Researcher: The target is a tail assembly chaperone from Staphylococcus, possibly just one domain of it. Its site is mostly helical, with some loop residues, and the binder is a nanobody, numbered sequentially rather than by an antibody scheme.

Target: MEIKFNGKEYELSFGFKFMNDIDKKLGMEMNQLTMGQGISMLVPNLQEANPVAIGHTILAATSHHKKAPKTDEEISEVLDQVAEEQGYESFAEDVLKELGKRSMTQSLVPKEYRQAKKAAEKK

Starting binder: QVQLVESGGGLVQVGGSLRLSCVVSGSFSSLYYLGWYRQAPGKRREMVADIFSSSNIRYAGSVKGRFTISRDNAKKTSYLQMNNVKPEDTGVYYCRLLSIFDYWGQGTQVTVSS

The predicted pose of the binder on its target:
């Protein structure tokens, strides 16, 4: 997945840095960064296609890029482009599906967004 | 330019009730998240309760069943109803607005006395 900002495309990363950034914003216990409490709160708001939840996702998922959007105004510009090019509902669904593909986050999304496990679980 | 002003703090007896209010003013993009945090002397600031624009609500385990968070979007106000207060509820209570970025109030003191 990617977003466009200042004429460039930035690939979204849903790794540990993304999880940590979201847990810092929305986690209940600040010292339990690996519990996924922030991600668990992000998911319902993404299911509602909430623009602020999408904005938090973009901010955290591009935070490893030096020139990615970082200000309220810059994120608002990206949100306008997401709404125009794809729509918030479609974009948020793609985010939920990406979380469902990853071992660290798949248990935090509803089953309809999870990828079926195949050969890796069979010997 | 965003200001959060807490009110309603003060002295309350054990087992009593208190209602905190937080009024948000200024230029901000959304009332996406409104939260109440507290800090006792020598301790870290901890989440007490929060409420999202989707009406999802969270409570710290130590206050569940005793405290109730609510919001009035027309008045840009968050409320924390504190019932059956305990000595461990003593501290400075801060309200938090999370739009894209964080905003915090200056805090209001709550002191629970026996």

Modeller: All structures and binding effects here are computed, and none is measured. Each design is compared with the parent, the best one so far.

Researcher: Binder Arg96, in CDR3, hydrogen-bonds to the backbone of target Lys25. Does R96L compromise recognition?

Modeller: Yes, predicted recognition is compromised, and the binder has no reliable placement. Leucine's side chain cannot donate a hydrogen bond, which may remove an anchor.

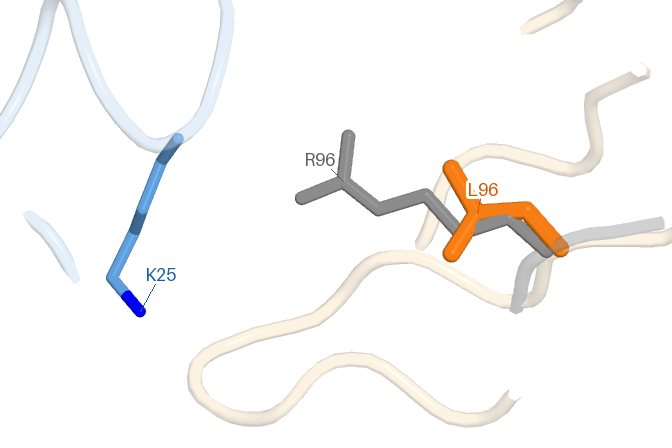
R96L is overlaid on the earlier pose beside target Lys25, with the old side chain gray, the new one orange and target residues blue. The close-ups each come from a single predicted structure, whose polar contacts are dashed; a bond that most other predictions lack is treated as absent in the text.

Researcher: Binder Ser53, in CDR2, hydrogen-bonds to target Asn50. In deciding what to keep, should we expect S53M to bind worse than the parent?

Modeller: Yes, worse, and its pose is uncertain. Methionine is longer and has no hydroxyl, so it probably suits this polar spot poorly.

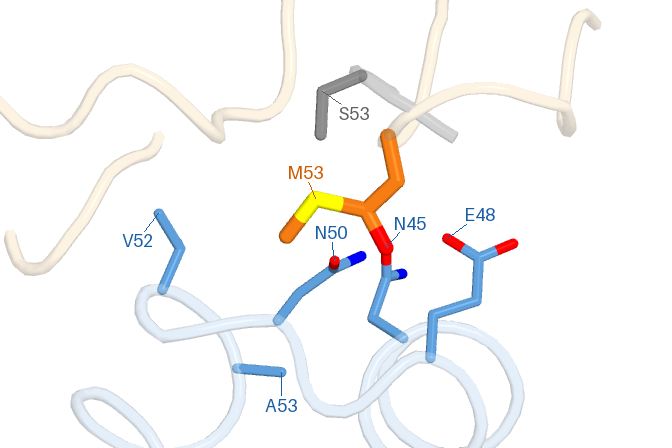
S53M is shown with target Asn45, Glu48, Asn50, Val52 and Ala53.

Researcher: Binder Phe101, in CDR3, rests against target Lys70, Thr71 and Asp72. Suppose F101L were present. Would the binder be poorer?

Modeller: No, it is predicted to be better, and becomes the parent. Leu101 hydrogen-bonds through its backbone to Asp72. A smaller side chain may let the main chain approach that acid.

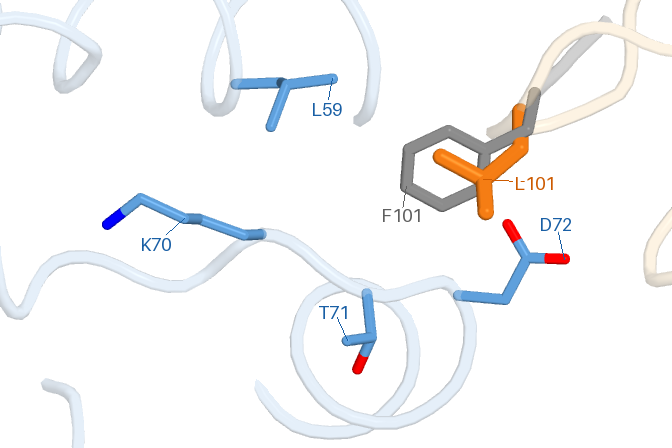
F101L is shown with target Leu59, Lys70, Thr71 and Asp72.

Researcher: In the binder's CDR1, Ser30 grazes target Val52, while Tyr32 hydrogen-bonds to Asn45 and lies against it, Asn50, Val52, Ala53 and His56. Binder Tyr103, in CDR3, hydrogen-bonds to Asp72. Do S30G, Y32K and Y103W together compromise recognition?

Modeller: Yes, predicted recognition suffers, and no dependable pose emerges. Losing the tyrosines' contacts could matter, but no single change can be blamed.

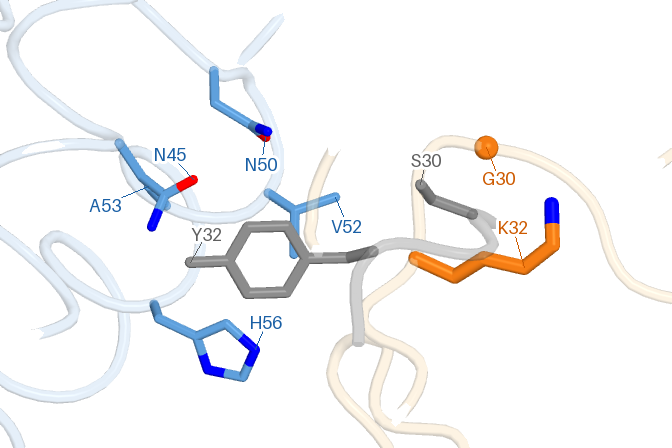
Y32K and S30G are shown with target Asn45, Asn50, Val52, Ala53 and His56.

Researcher: Binder Ile100, in CDR3, touches target Val52, Asp72 and Ile75. Should I100T bind worse than the parent?

Modeller: No, it should bind better in the model, and is carried forward. The pose shifts, and Thr100 nestles against Leu59, Lys70, Thr71, Asp72 and Ile75. It hydrogen-bonds to the backbone of Lys70 and Asp72, and reaches Asp72 through both its side chain and its main chain. Threonine keeps a branched shape while adding a hydroxyl, which likely suits this partly polar patch.

Elsewhere, binder Leu31 gains contact with target Val52, Tyr33 with Leu26, and Arg44 with Gln32, while binder Tyr32 leaves Asn45 and Asn50.

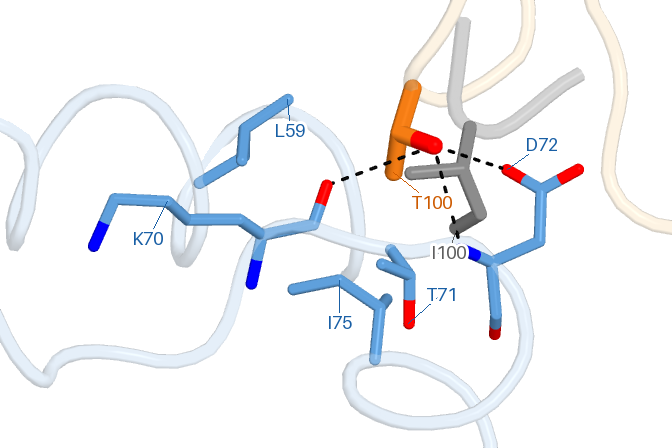
I100T is shown with target Leu59, Lys70, Thr71, Asp72 and Ile75, the old binder overlaid on the new pose.

Researcher: Binder Leu98, in CDR3, lies against target Lys25 and His56. With L98I, would the binder be poorer?

Modeller: Yes, poorer by prediction, so Leu98 stays. Ile98 keeps Lys25 but loses His56. Binder Tyr33 picks up His56, and the backbones of Ser99 and Thr100 bond to Lys25, but binder Arg44 loses Gln32 and Arg58 loses Met28. In this parent, the losses may outweigh the gains.

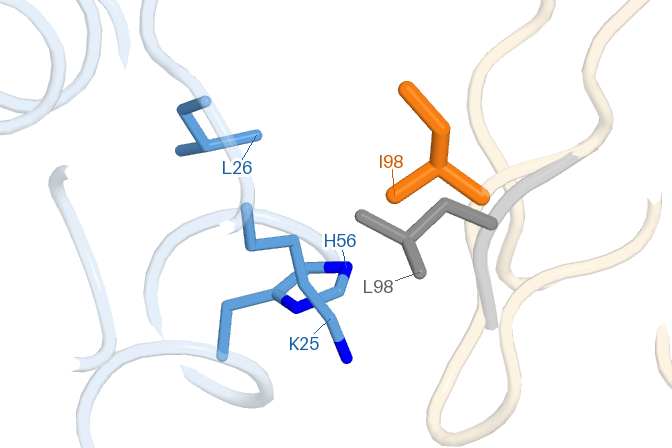
L98I is shown with target Lys25, Leu26 and His56.

Researcher: Binder Thr100 has that network around target Lys70 and Asp72. Does T100G compromise recognition?

Modeller: Yes, predicted recognition is severely compromised, with no trustworthy pose. Glycine offers neither packing bulk nor a hydroxyl, and may also loosen the loop.

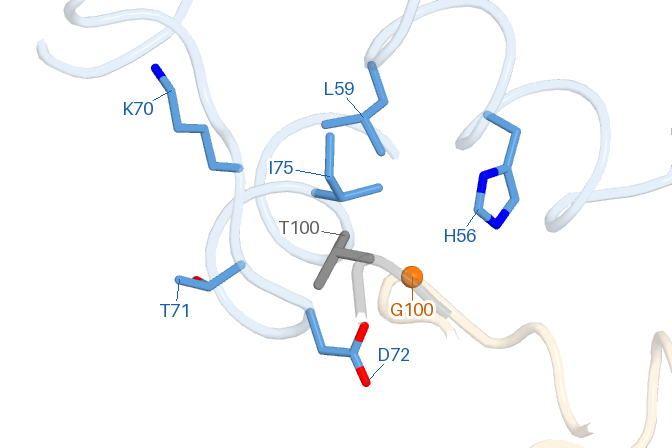
T100G is shown with target His56, Leu59, Lys70, Thr71, Asp72 and Ile75.

Researcher: Starting again from threonine in that patch, should T100R bind worse than the parent?

Modeller: Yes, it is expected to bind worse. The binder takes a different pose, with Arg100 against target Lys25, Leu26, Glu29 and His56, and its backbone bonded to Glu29. Although a positive charge might seem to suit Asp72, arginine is probably too long for threonine's niche.

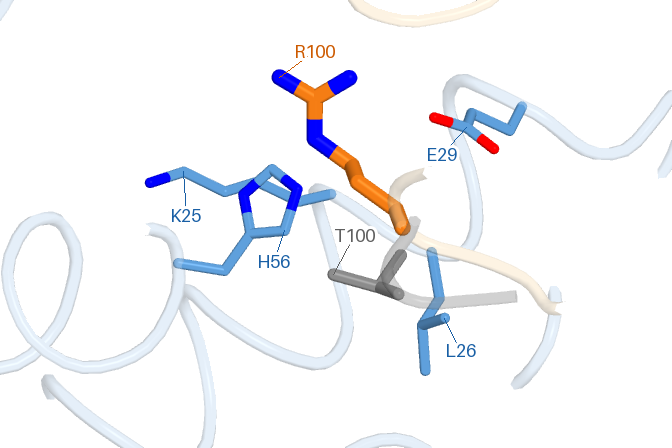
T100R is shown with target Lys25, Leu26, Glu29 and His56, the old binder overlaid on the new pose.

Researcher: Binder Asn56, in CDR2, touches target Pro44 and Asn45 and hydrogen-bonds to Glu48. Suppose it carried N56E. Would the binder be poorer?

Modeller: Yes, far poorer in the prediction. Glu56 sits against Asn45 and Glu48, so a hydrogen bond gives way to neighbouring negative charges, which probably repel. Binder Thr100 also loses its bond to the Lys70 backbone.

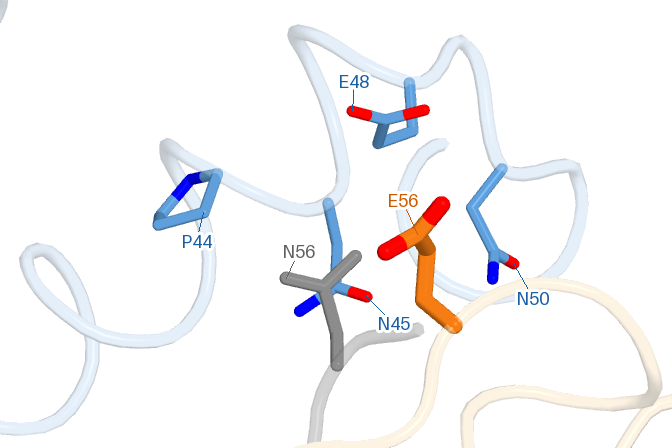
N56E is shown with target Pro44, Asn45, Glu48 and Asn50.

Researcher: Binder Tyr33, in CDR1, leans on target Leu26. Does Y33F compromise recognition?

Modeller: No, predicted recognition is essentially unaffected, and the parent stays. Phe33 still meets Leu26, and binder Phe52 gains contact with Ala53. The ring seems to matter here more than the hydroxyl.

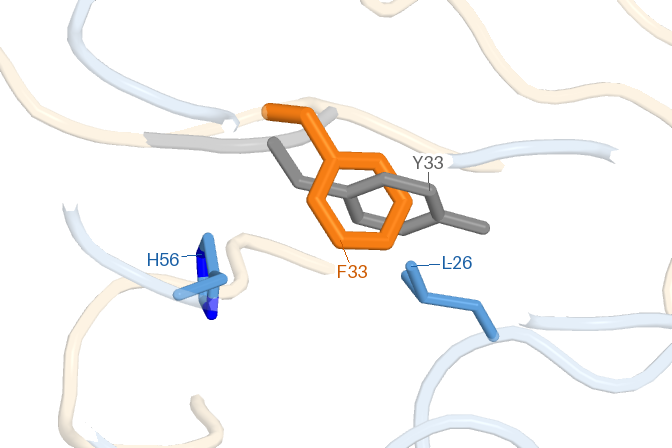
Y33F is shown with target Leu26 and His56.

Researcher: Binder Arg58, in CDR2, hydrogen-bonds to the backbone of target Leu26 and lies along Met28 and Met41. Should R58M bind worse than the parent?

Modeller: Yes, the prediction is far worse, and the pose cannot be trusted. Methionine could mimic arginine's hydrocarbon stem, but not its charged, hydrogen-bonding tip, so packing alone appears insufficient.

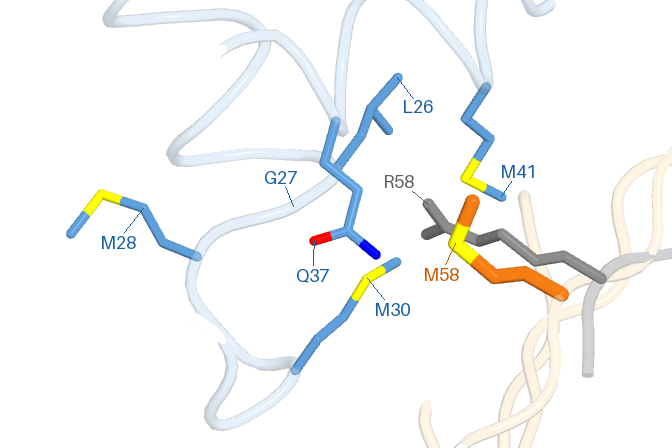
R58M is shown with target Leu26, Gly27, Met28, Met30, Gln37 and Met41.

Researcher: Binder Tyr32 now only brushes target Val52. Suppose Y32I were present. Would the binder be poorer?

Modeller: Yes, a poorer one is predicted. Ile32 brushes Val52 just as lightly, so the contacts don't explain the drop.

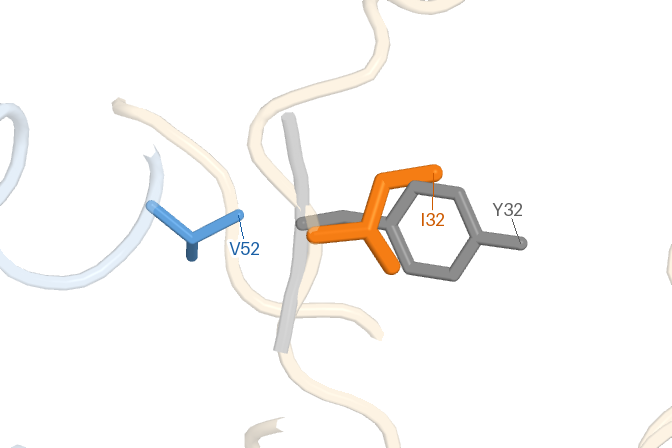
Y32I is shown with target Val52.

Researcher: Binder Ser30 has no stable contact, Leu98 touches target Lys25 and His56, and Thr100 holds the patch around Asp72. Do S30D, L98V and T100G together compromise recognition?

Modeller: Yes, greatly, according to the model, which finds no convincing pose. T100G alone does similar damage and could account for this, leaving the other changes' effects unknown.

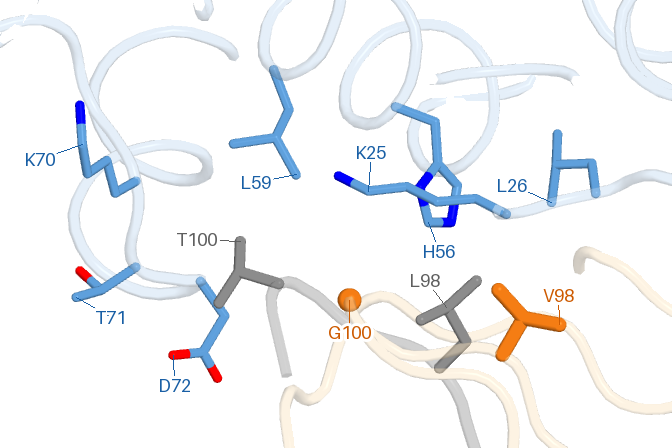
T100G and L98V are shown with target Lys25, Leu26, His56, Leu59, Lys70, Thr71 and Asp72.

Researcher: Binder Asp50, in CDR2, makes only glancing contact with target Met41. Should D50A bind worse than the parent?

Modeller: No, predicted binding is about the same, and the parent is retained. Ala50 has no lasting contact, suggesting a peripheral position. Binder Asn56 loses its bond to Glu48 and Arg58 its bond to Leu26, without evident cost, so those bonds alone may not explain the sensitivity of either position.

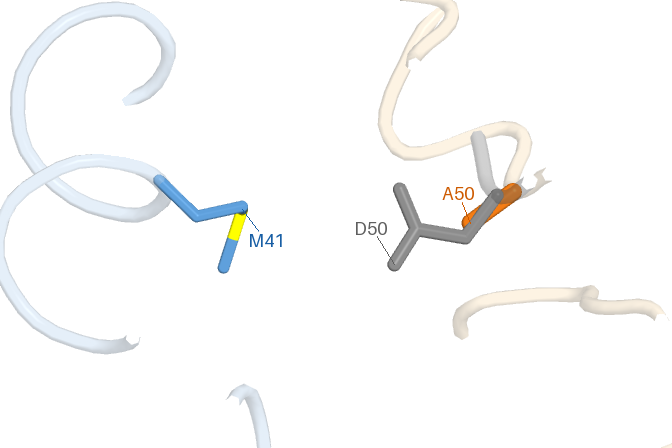
D50A is shown with target Met41.

Researcher: Binder Phe28, in CDR1, has no consistent contact, Tyr33 touches target Leu26, and Leu98 touches Lys25 and His56. Suppose F28Y, Y33F and L98I were combined. Would the binder be poorer?

Modeller: No, it is predicted to be far better, and becomes the parent. Tyr28 settles against Asp72, Glu73 and Ser76, Phe33 spans Leu26, Val52, Ala53 and His56, and Ile98 keeps Lys25. The backbones of binder Ser99 and Thr100 bond to Lys25. Binder Ser29 loses contact with Asp72, Arg44 with Gln32, and Arg45 its backbone bond with Met30.

Separately, Y33F is neutral and L98I unfavorable, while F28Y is untested alone. Tyrosine may suit that polar surface, and Phe33 may cover what Ile98 vacates, but the credit belongs to the combination.

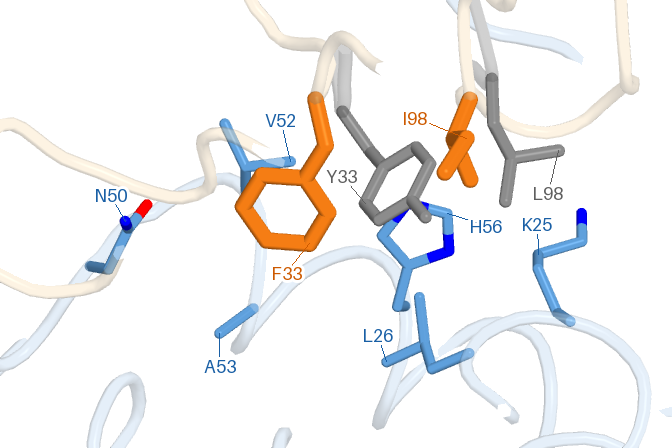
Y33F and L98I are shown with target Lys25, Leu26, Asn50, Val52, Ala53 and His56.

Researcher: Binder Ser99, in CDR3, hydrogen-bonds to target Asp72 and, through its backbone, to Lys25. Does S99G compromise recognition?

Modeller: Yes, predicted recognition is compromised. Gly99 keeps the Lys25 bond but loses Asp72, as does binder Tyr28. Binder Leu31 gains contact with Leu79, Ile98 a backbone bond to His56, and Asp102 a salt bridge with Lys25, yet these apparently cannot replace the hold on Asp72.

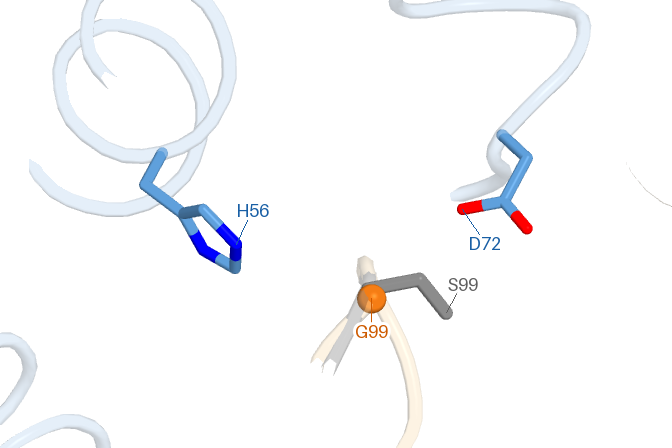
S99G is shown with target His56 and Asp72.

Researcher: Which design is best overall?

Modeller: The one carrying F28Y, Y33F, L98I, I100T and F101L. It is predicted to bind far better than the start, with a confidently modelled interface.

Final binder: QVQLVESGGGLVQVGGSLRLSCVVSGSYSSLYFLGWYRQAPGKRREMVADIFSSSNIRYAGSVKGRFTISRDNAKKTSYLQMNNVKPEDTGVYYCRLISTLDYWGQGTQVTVSS

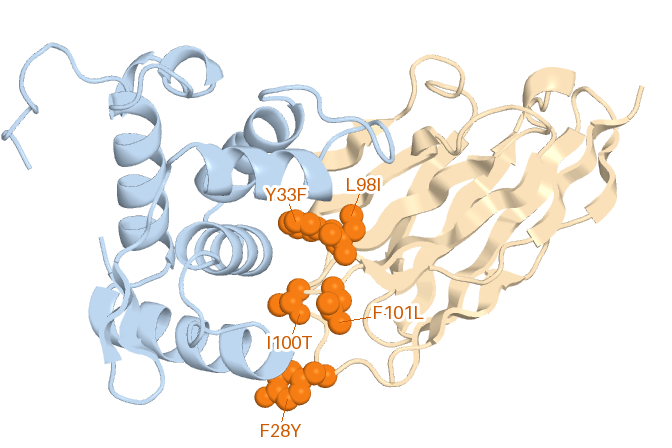
The final complex is shown with the target pale blue, the binder pale orange and side chains that differ from the start as orange spheres.

Researcher: What does this target want from a binder?

Modeller: The predictions favor small hydroxyl side chains at binder positions 99 and 100 to engage target Asp72 and its neighbours, with leucine over phenylalanine at 101. They favor arginine at 96 and 58, facing the backbone of target Lys25 and Leu26, and small, neutral polar residues, Ser53 and Asn56, near target Glu48. Tyr28, Phe33 and Ile98 are favored as a set, with the rings covering the surfaces around target Glu73 and His56. Tyrosine is preferred to isoleucine at binder position 32, while position 50 tolerates alanine.

They disfavor glycine at binder positions 99 and 100, a long side chain at 53 or 100, hydrophobic replacements for Arg58 or Arg96, and a negative charge facing target Glu48.